The binder covers a surface of a MoaD family protein from Halobacteroidaceae that is formed by several strands, their neighbouring loops and part of a helix. This surface mixes hydrophobic side chains with polar and charged ones.

Target sequence: MKVKLLATLRDITDCKEVCLEASNINQVIDELIAEYGSAMENKLLDDKEVRESLTILVNGRNILYLDGLETELKTKDVVTIFPRVAGG

Starting binder sequence: DNEIERVMAQGSPEAALSFAGILSLRITRAAKRNGKSIRKGERLIMRAPDAADDLYDAKKAGDKKAQKRNLRKLRRIFNQLSRELRRLEN

The predicted pose of the binder on its target:
Amino acid sequence: MKVKLLATLRDITDCKEVCLEASNINQVIDELIAEYGSAMENKLLDDKEVRESLTILVNGRNILYLDGLETELKTKDVVTIFPRVAGG
Amino acid sequence: DNEIERVMAQGSPEAALSFAGILSLRITRAAKRNGKSIRKGERLIMRAPDAADDLYDAKKAGDKKAQKRNLRKLRRIFNQLSRELRRLEN
């Protein structure tokens, strides 16, 4: 599927989107860290947990009202990740 | 509304992106809680973060004309999403 990384996350990838093979959001996070290393880990994780300040969308829908990090993904899905400004 | 005008007055891509995320959250919640489908909102919700990221690019480039253009686009998108949210909450 397509993963869009916006704002300061794009500074790490140097591109607007990447293609990944993942079945849920947890796997997307793992694959991004594996590909881009500690710089990505620092942006995505706080104390080994996915930062509460991240916005993660599947086809525009916020995962907090789907299945959270266990939200299942299909090949045609688009994942969008970006940080929240106010409060971090 | 007042929230949209506050975000537009800041003119910052970071504030616009955060607000796009807030609207997506509110819309997703409203649709789930009320058992309603997001009619046009899926494509429109996806457009909001993209437009905010275009503003991010315009600011990095120092392109004031593009910044103004993208802010007008964002205002329209945010107003449309706010209307969708009201529909979902009714």
């Amino acid at each position: 599927m397509k993963v869009k990384l916006l704002a300061t996350l794009r500074d790490i990838t140097d591109c607007k989107e990447v293609c990944l093979e993942a079945s849920n959001i947890n796997q997307v996070i793992d694959e991004l860290i594996a590909e881009y290393g500690s710089a990505m880990e620092n942006k995505l994780l706080d104390d080994k947990e996915v930062r509460e300040s991240l916005t993660i969308l599947v086809n525009g829908r916020n995962i907090l009202y789907l299945d959270g990090l266990e939200t299942e993904l299909k090949t045609k899905d688009v994942v969008t990740i970006f940080p929240r400004v106010a409060g971090g | 509304d007042n929230e949209i005008e506050r975000v537009m007055a800041q003119g910052s891509p970071e504030a616009a992106l955060s607000f796009a995320g807030i609207l997506s959250l509110r819309i997703t919640r409203a649709a789930k809680r009320n058992g309603k489908s997001i009619r046009k909102g899926e494509r429109l919700i996806m457009r909001a973060p993209d437009a905010a990221d275009d503003l991010y690019d315009a600011k990095k480039a120092g392109d004031k004309k593009a910044q103004k253009r993208n802010l007008r686009k964002l205002r329209r998108i945010f107003n449309q999403l706010s209307r969708e949210l009201r529909r979902l909450e009714n």

All structures and changes in binding described here are computed, and none is confirmed by measurement.

In the starting model, binder helix 2 runs from target F82 and V85 to the loop carrying target N62 and Y65. Helix 3 reaches from that loop to target K4, R10 and K16, which it meets with aspartates. Every mutation is in the binder and is made on the running best, initially the starting design.

## Design 1: E14P and M46F

In the E14P/M46F variant, the predicted bond with the target is weaker than in the running best. Position 14 in helix 2 still touches target V85, and position 46 in helix 3 still lies against target N59 and V78. These unchanged contacts do not explain the loss, although proline may strain the helix or the rigid phenyl ring may fit less well than methionine.

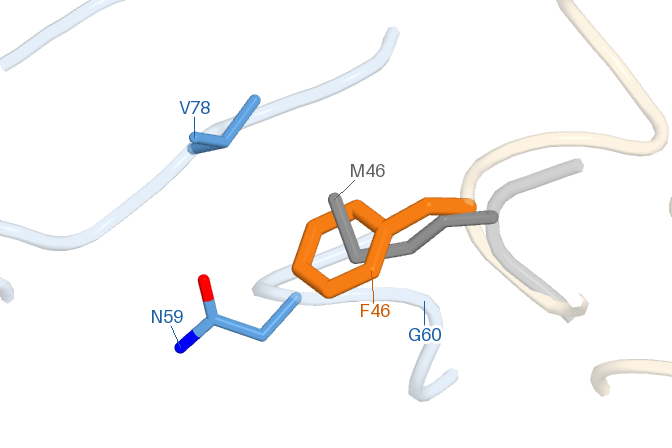
M46F beside target N59, G60 and V78, with the old side chain gray, the new one orange and target residues blue. Here and below, any dashes link polar atoms that lie close in one sampled model; the description keeps to bonds found in a majority of the models.

## Design 2: E42K and D53E

Benchmarked against the running best, the E42K/D53E variant ranks about equally for predicted binding and is not kept. The charge reversal at position 42 removes a salt bridge to target R61 and leaves only a glancing contact with target N59. Glutamate at 53 preserves the aspartate's contacts with target L6, the A7 backbone and R10, though binder D54 loses its bridge to target K16. Both lost bridges appear dispensable here.

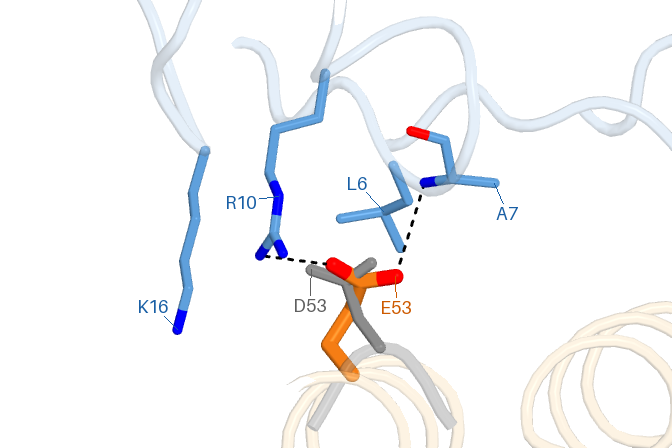
D53E with target L6, A7, R10 and K16.

## Design 3: L25I and K32R

The modelled interaction made by the L25I/K32R variant loses strength against the running best. Leucine at 25 in helix 2 rests against target N62, L64 and Y65, whereas isoleucine reaches only L64. Arginine at 32 retains the contact with target Y65, but binder S24 and T28 lose their hydrogen bonds to the loop's backbone. The β-branched isoleucine may fit this loop less well.

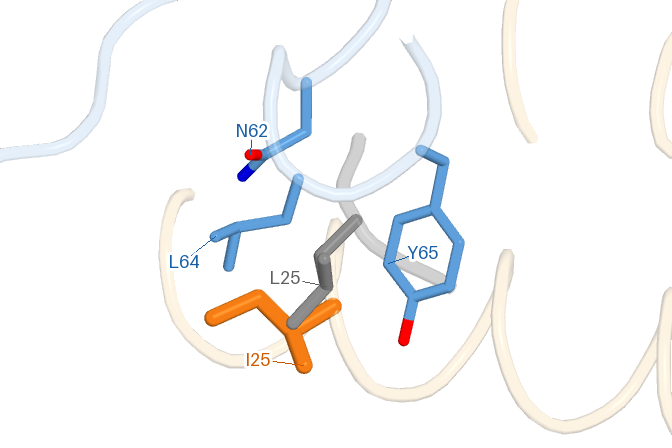
L25I with target N62, L64 and Y65.

## Design 4: R29Y and E42A

With R29Y and E42A, the bond with the target is predicted to be about as strong as in the running best, which stays in place. Tyrosine at 29 lies against target Y65, as arginine did. Alanine at 42 trades target N59 and the R61 salt bridge for contact with G60, again suggesting that the bridge is optional. New contacts with target L6 and A7 may offset the loss.

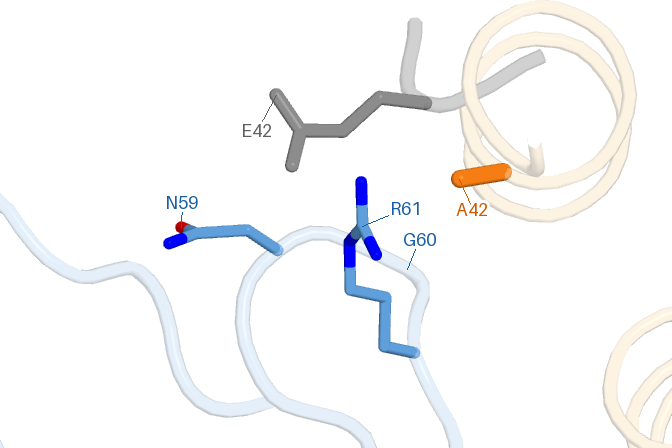
E42A with target N59, G60 and R61.

## Design 5: S24E and I45V

Set against the running best, the S24E/I45V variant ranks lower for predicted binding. Serine at 24 touches target L57 and hydrogen-bonds to the G60 backbone, while the longer glutamate bonds to target N62 instead. Valine at 45 barely reaches G60, which isoleucine covered, and binder M46 loses target V78. Crowding at 24 or thinner packing at 45 could be responsible.

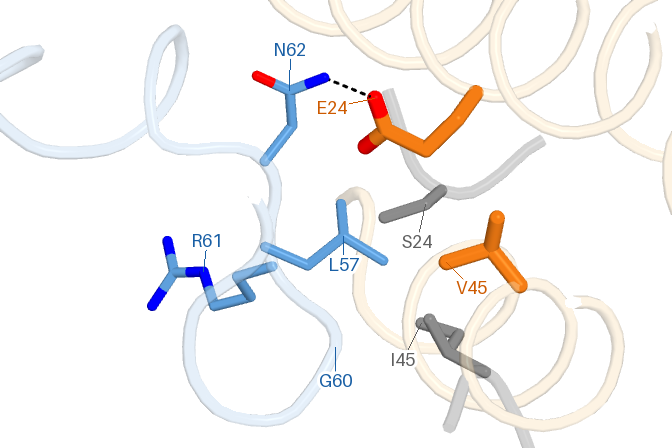
S24E and I45V with target L57, G60, R61 and N62.

## Design 6: R29K and D50Y

The interaction made by the R29K/D50Y variant roughly keeps the predicted strength of the running best, and neither mutation is retained. Lysine at 29 maintains contact with target Y65. At position 50, a salt bridge to target K4 gives way to a tyrosine that leans on target K4 and L6 and hydrogen-bonds to T80. The new contacts plausibly compensate for the lost charge pair.

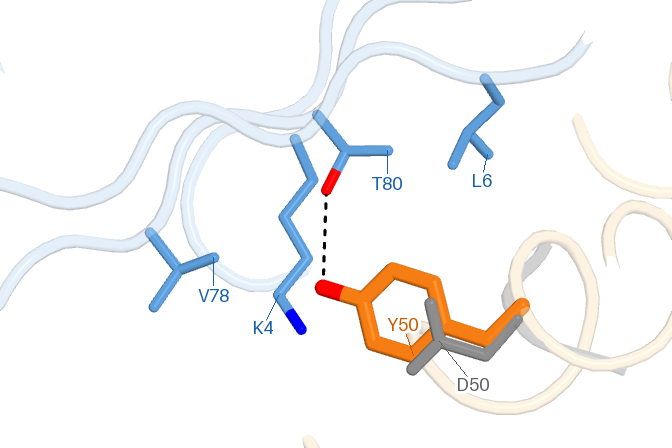
D50Y with target K4, L6, V78 and T80.

## Design 7: E14R and L25M

In the E14R/L25M variant, the computed bond with the target is weaker than in the running best. Arginine at 14 still touches target V85 but reverses the charge. Methionine at 25 keeps only target Y65, giving up N62 and L64, and binder K32 shifts from packing against Y65 to bonding with its backbone. Like isoleucine, methionine covers less of the loop than leucine, which may contribute.

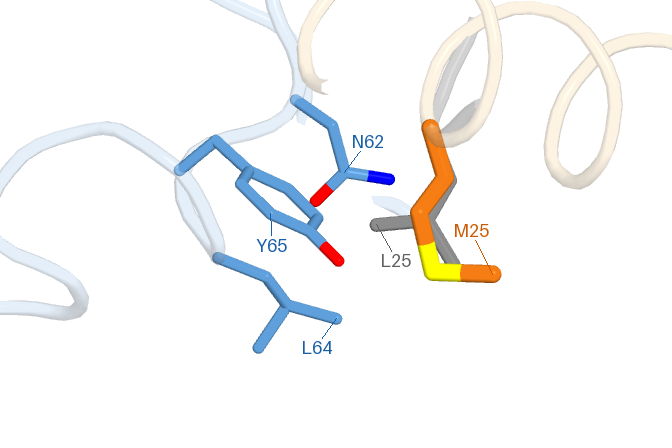
L25M with target N62, L64 and Y65.

## Design 8: I38M and D53Y

Benchmarked against the running best, the I38M/D53Y variant ranks lower for predicted binding. Methionine at 38 only grazes target R61, where isoleucine made firm contact. Tyrosine at 53 spreads across target K4, L5, L6, R10 and K16 and bonds to the L5 and K16 backbones, but forfeits the R10 salt bridge and the A7 hydrogen bond. Broader contact may not replace negative charge in this basic patch.

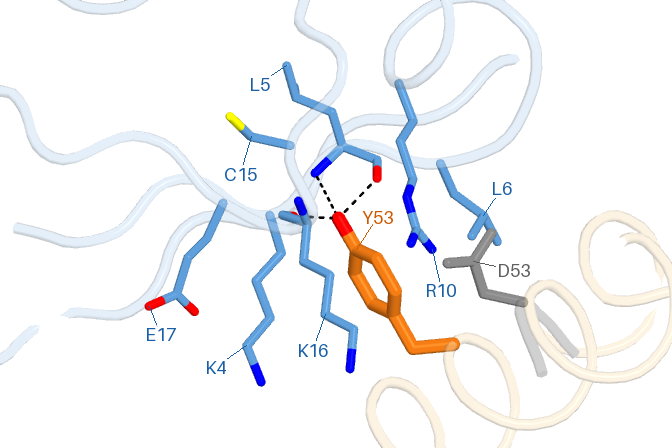
D53Y with target K4, L5, L6, R10 and K16.

## Design 9: K40I and K68R

The K40I/K68R variant is expected to keep roughly the interaction strength of the running best and is not carried forward. Neither position 40 in helix 3 nor position 68 in helix 4 makes steady contact with the target before or after mutation, which is consistent with the outcome.

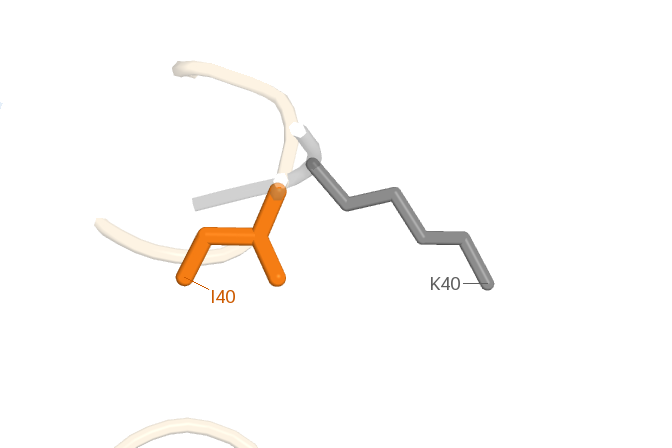
K40I, with no target residue close enough to be drawn.

## Design 10: L17W and T28N

In the L17W/T28N variant, the predicted bond is weaker than in the running best. Tryptophan at 17 keeps target F82 and adds A7. Asparagine at 28 holds only target Y65, losing threonine's contacts with R61 and N62. Binder E14 and S24 also lose contacts, so the bulky indole or the altered loop contact may unseat helix 2.

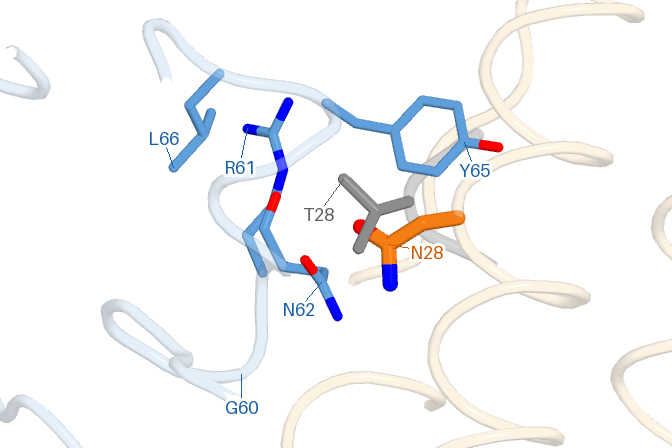
T28N with target G60, R61, N62 and Y65.

## Design 11: L25F and D53F

Compared with the running best, the L25F/D53F variant ranks far lower for predicted binding. The complex cannot be modelled with confidence, so its contacts are unknown. The mutations replace the leucine facing target N62, L64 and Y65 and the aspartate paired with target R10. Added bulk and lost charge are both plausible causes.

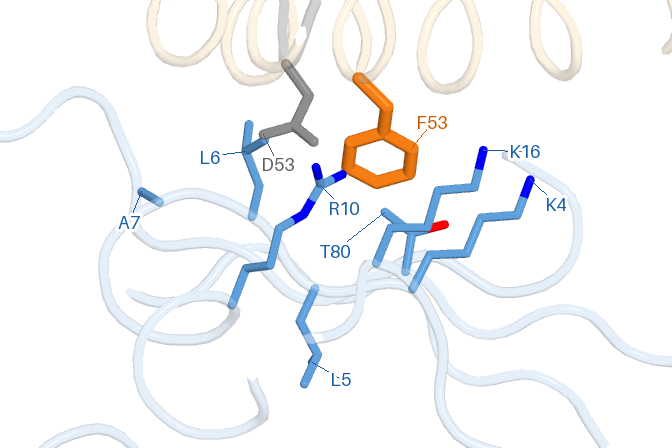
D53F, in an uncertain model, with target L6, A7, R10 and K16.

## Design 12: S24A and I38P

The modelled interaction made by the S24A/I38P variant gains strength over the running best, and this design takes its place. Alanine at 24 gives up the hydrogen bond to target G60 and only brushes L57 and G60. Proline at 38 similarly loosens contact with target R61, and binder T28 loses its bond to target N62.

Elsewhere, binder E14, P49 and Y56 gain contact with target A7, L6 and R10, respectively. The binder may settle closer to this patch, or alanine may stabilize helix 2, but neither mutation can be credited alone.

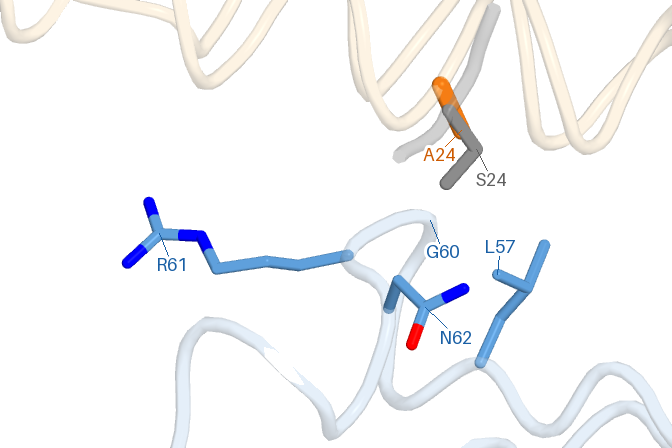
S24A with target L57, G60, R61 and N62.

## Design 13: G21S and E42G

With G21S and E42G, the predicted bond is weaker than in the new running best. Serine at 21 turns a faint contact with target T55 and F82 into close packing and a hydrogen bond to T55. Glycine at 42 loses target G60 and R61, and binder L17 and P49 lose target L6. Since earlier designs tolerate losing the R61 bridge, crowding at 21 or helix destabilization by glycine seems more likely.

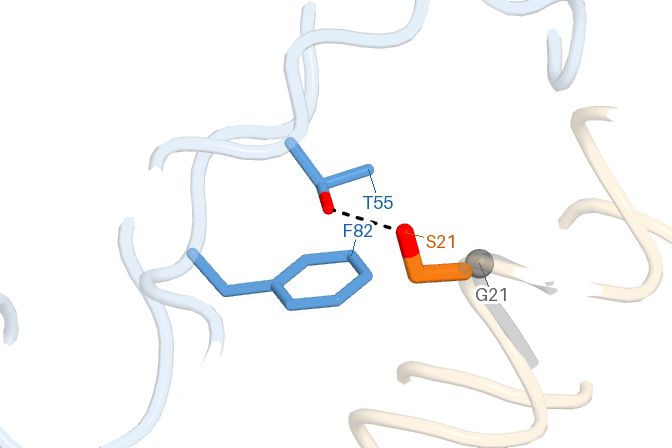
G21S with target T55 and F82.

## Design 14: L17F and D57V

Benchmarked against the running best, the L17F/D57V variant ranks lower for predicted binding. Phenylalanine at 17 meets target L6, A7 and F82, as leucine now does. Valine at 57 touches target R10 but cannot form aspartate's salt bridges to R10 and K16. Binder D50 picks up a bridge to K16, yet the lost charge or the larger ring may outweigh it.

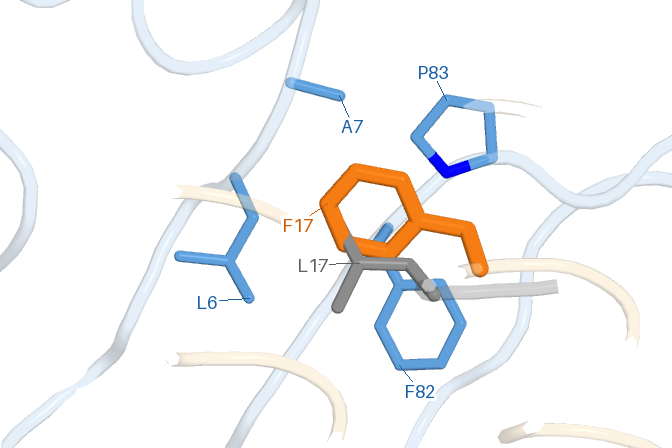
L17F with target L6, A7, F82 and P83.

## Design 15: L17F and R39K

The interaction made by the L17F/R39K variant loses predicted strength against the running best. Position 39 has no steady target contact with either side chain, making L17F the likelier cause. The ring keeps leucine's partners, but as in the previous design, binder E14 loses target A7 and binder P49 shifts from target L6 to F82. Its bulk may displace neighbouring contacts.

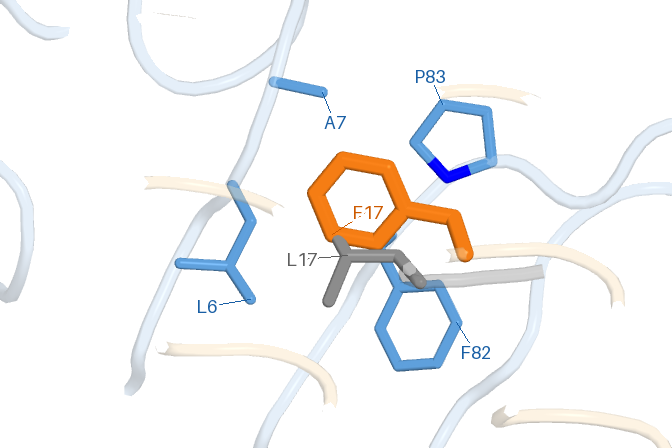
L17F with target L6, A7, F82 and P83.

## Design 16: P49V and N70L

In the P49V/N70L variant, the predicted bond is far stronger than in the running best, and both mutations are carried forward. Valine at 49 keeps proline's contact with target L6 but drops T80, while position 70 in helix 4 remains without steady target contact. Binder D53 gains a salt bridge to target K16, and binder T28 gains contact with target R61.

These modest shifts do not readily explain so large a gain. Replacing proline may regularize helix 3, and leucine may stabilize the fold, but their contributions are not separated.

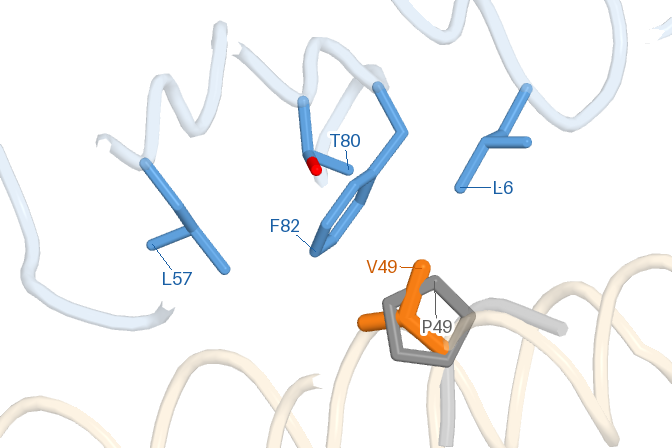
P49V with target L6, L57, T80 and F82.

## Design 17: Q10R and T28R

Set against the new running best, the Q10R/T28R variant ranks far lower for predicted binding. Position 10 in helix 1 only skims the target's C-terminal tail with either side chain. Arginine at 28 keeps target Y65 but places a positive charge beside target R61, which threonine touched. Binder K32 and E42 lose contact with target Y65 and G60, respectively. Charge repulsion is a likely contributor.

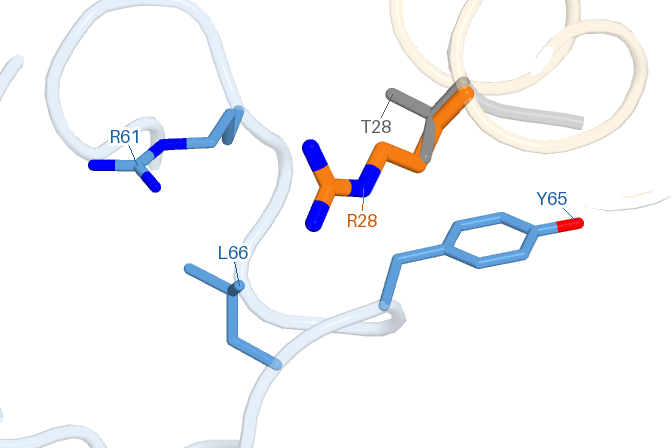
T28R with target R61, Y65 and L66.

## Design 18: E14Q and L17F

The modelled interaction made by the E14Q/L17F variant loses a great deal of strength against the running best. Glutamine at 14 still touches target V85, and phenylalanine at 17 retains target L6, A7 and F82. No contact is lost, so the contacts leave the drop unexplained. A poorly fitting ring and the removal of negative charge are both candidates.

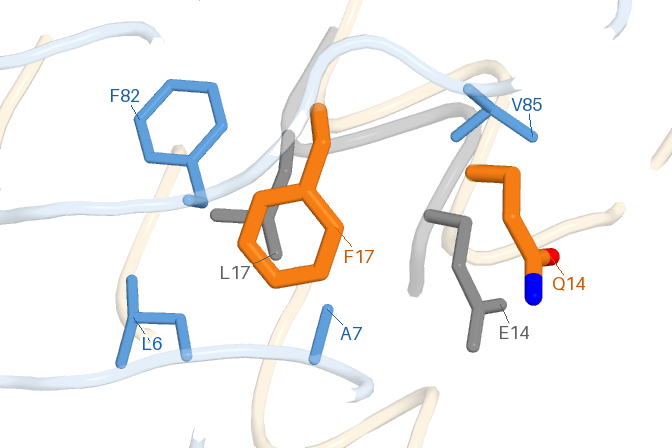
L17F and E14Q with target L6, A7, F82 and V85.

## What the predictions favor

The best design overall is design 16, which carries S24A, I38P, P49V and N70L. Its interface is modelled with confidence, and its predicted binding is far stronger than that of the starting design.

Final binder sequence: DNEIERVMAQGSPEAALSFAGILALRITRAAKRNGKSPRKGERLIMRAVDAADDLYDAKKAGDKKAQKRLLRKLRRIFNQLSRELRRLEN

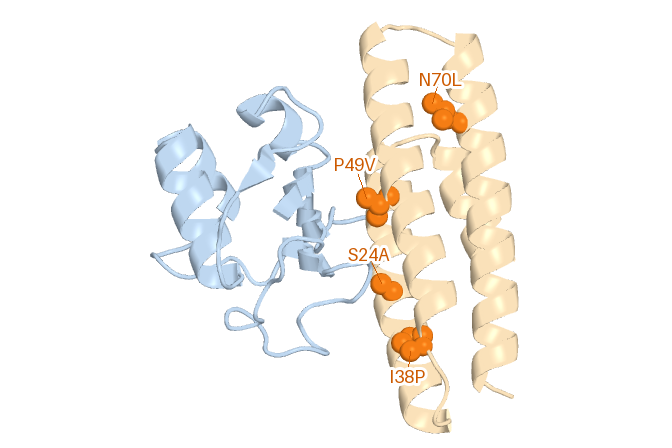
The final complex, with the target pale blue, the binder pale orange and side chains that differ from the start as orange spheres.

Because mutations come in pairs, preferences at single positions remain inferences. The predictions favor medium-sized aliphatic side chains at the hydrophobic contacts: binder L17 against target L6, A7 and F82, V49 against target L6, and L25 against target N62 and Y65. Binder I45 and M46 cover target G60, N59 and V78. Small residues appear to suit positions 21 and 24, and threonine suits 28.

The target's R10 and K16 appear to call for acidic partners at binder positions 53 and 57, with glutamate tolerated at 53. Binder E14 is also worth keeping, since every design replacing it ranks lower. Positions 29, 42 and 50 are more permissive.

The predictions disfavor aromatic rings at 17 and 53, replacements for leucine at 25, a positive charge at 28 beside target R61 and, more tentatively, proline at 49 within helix 3.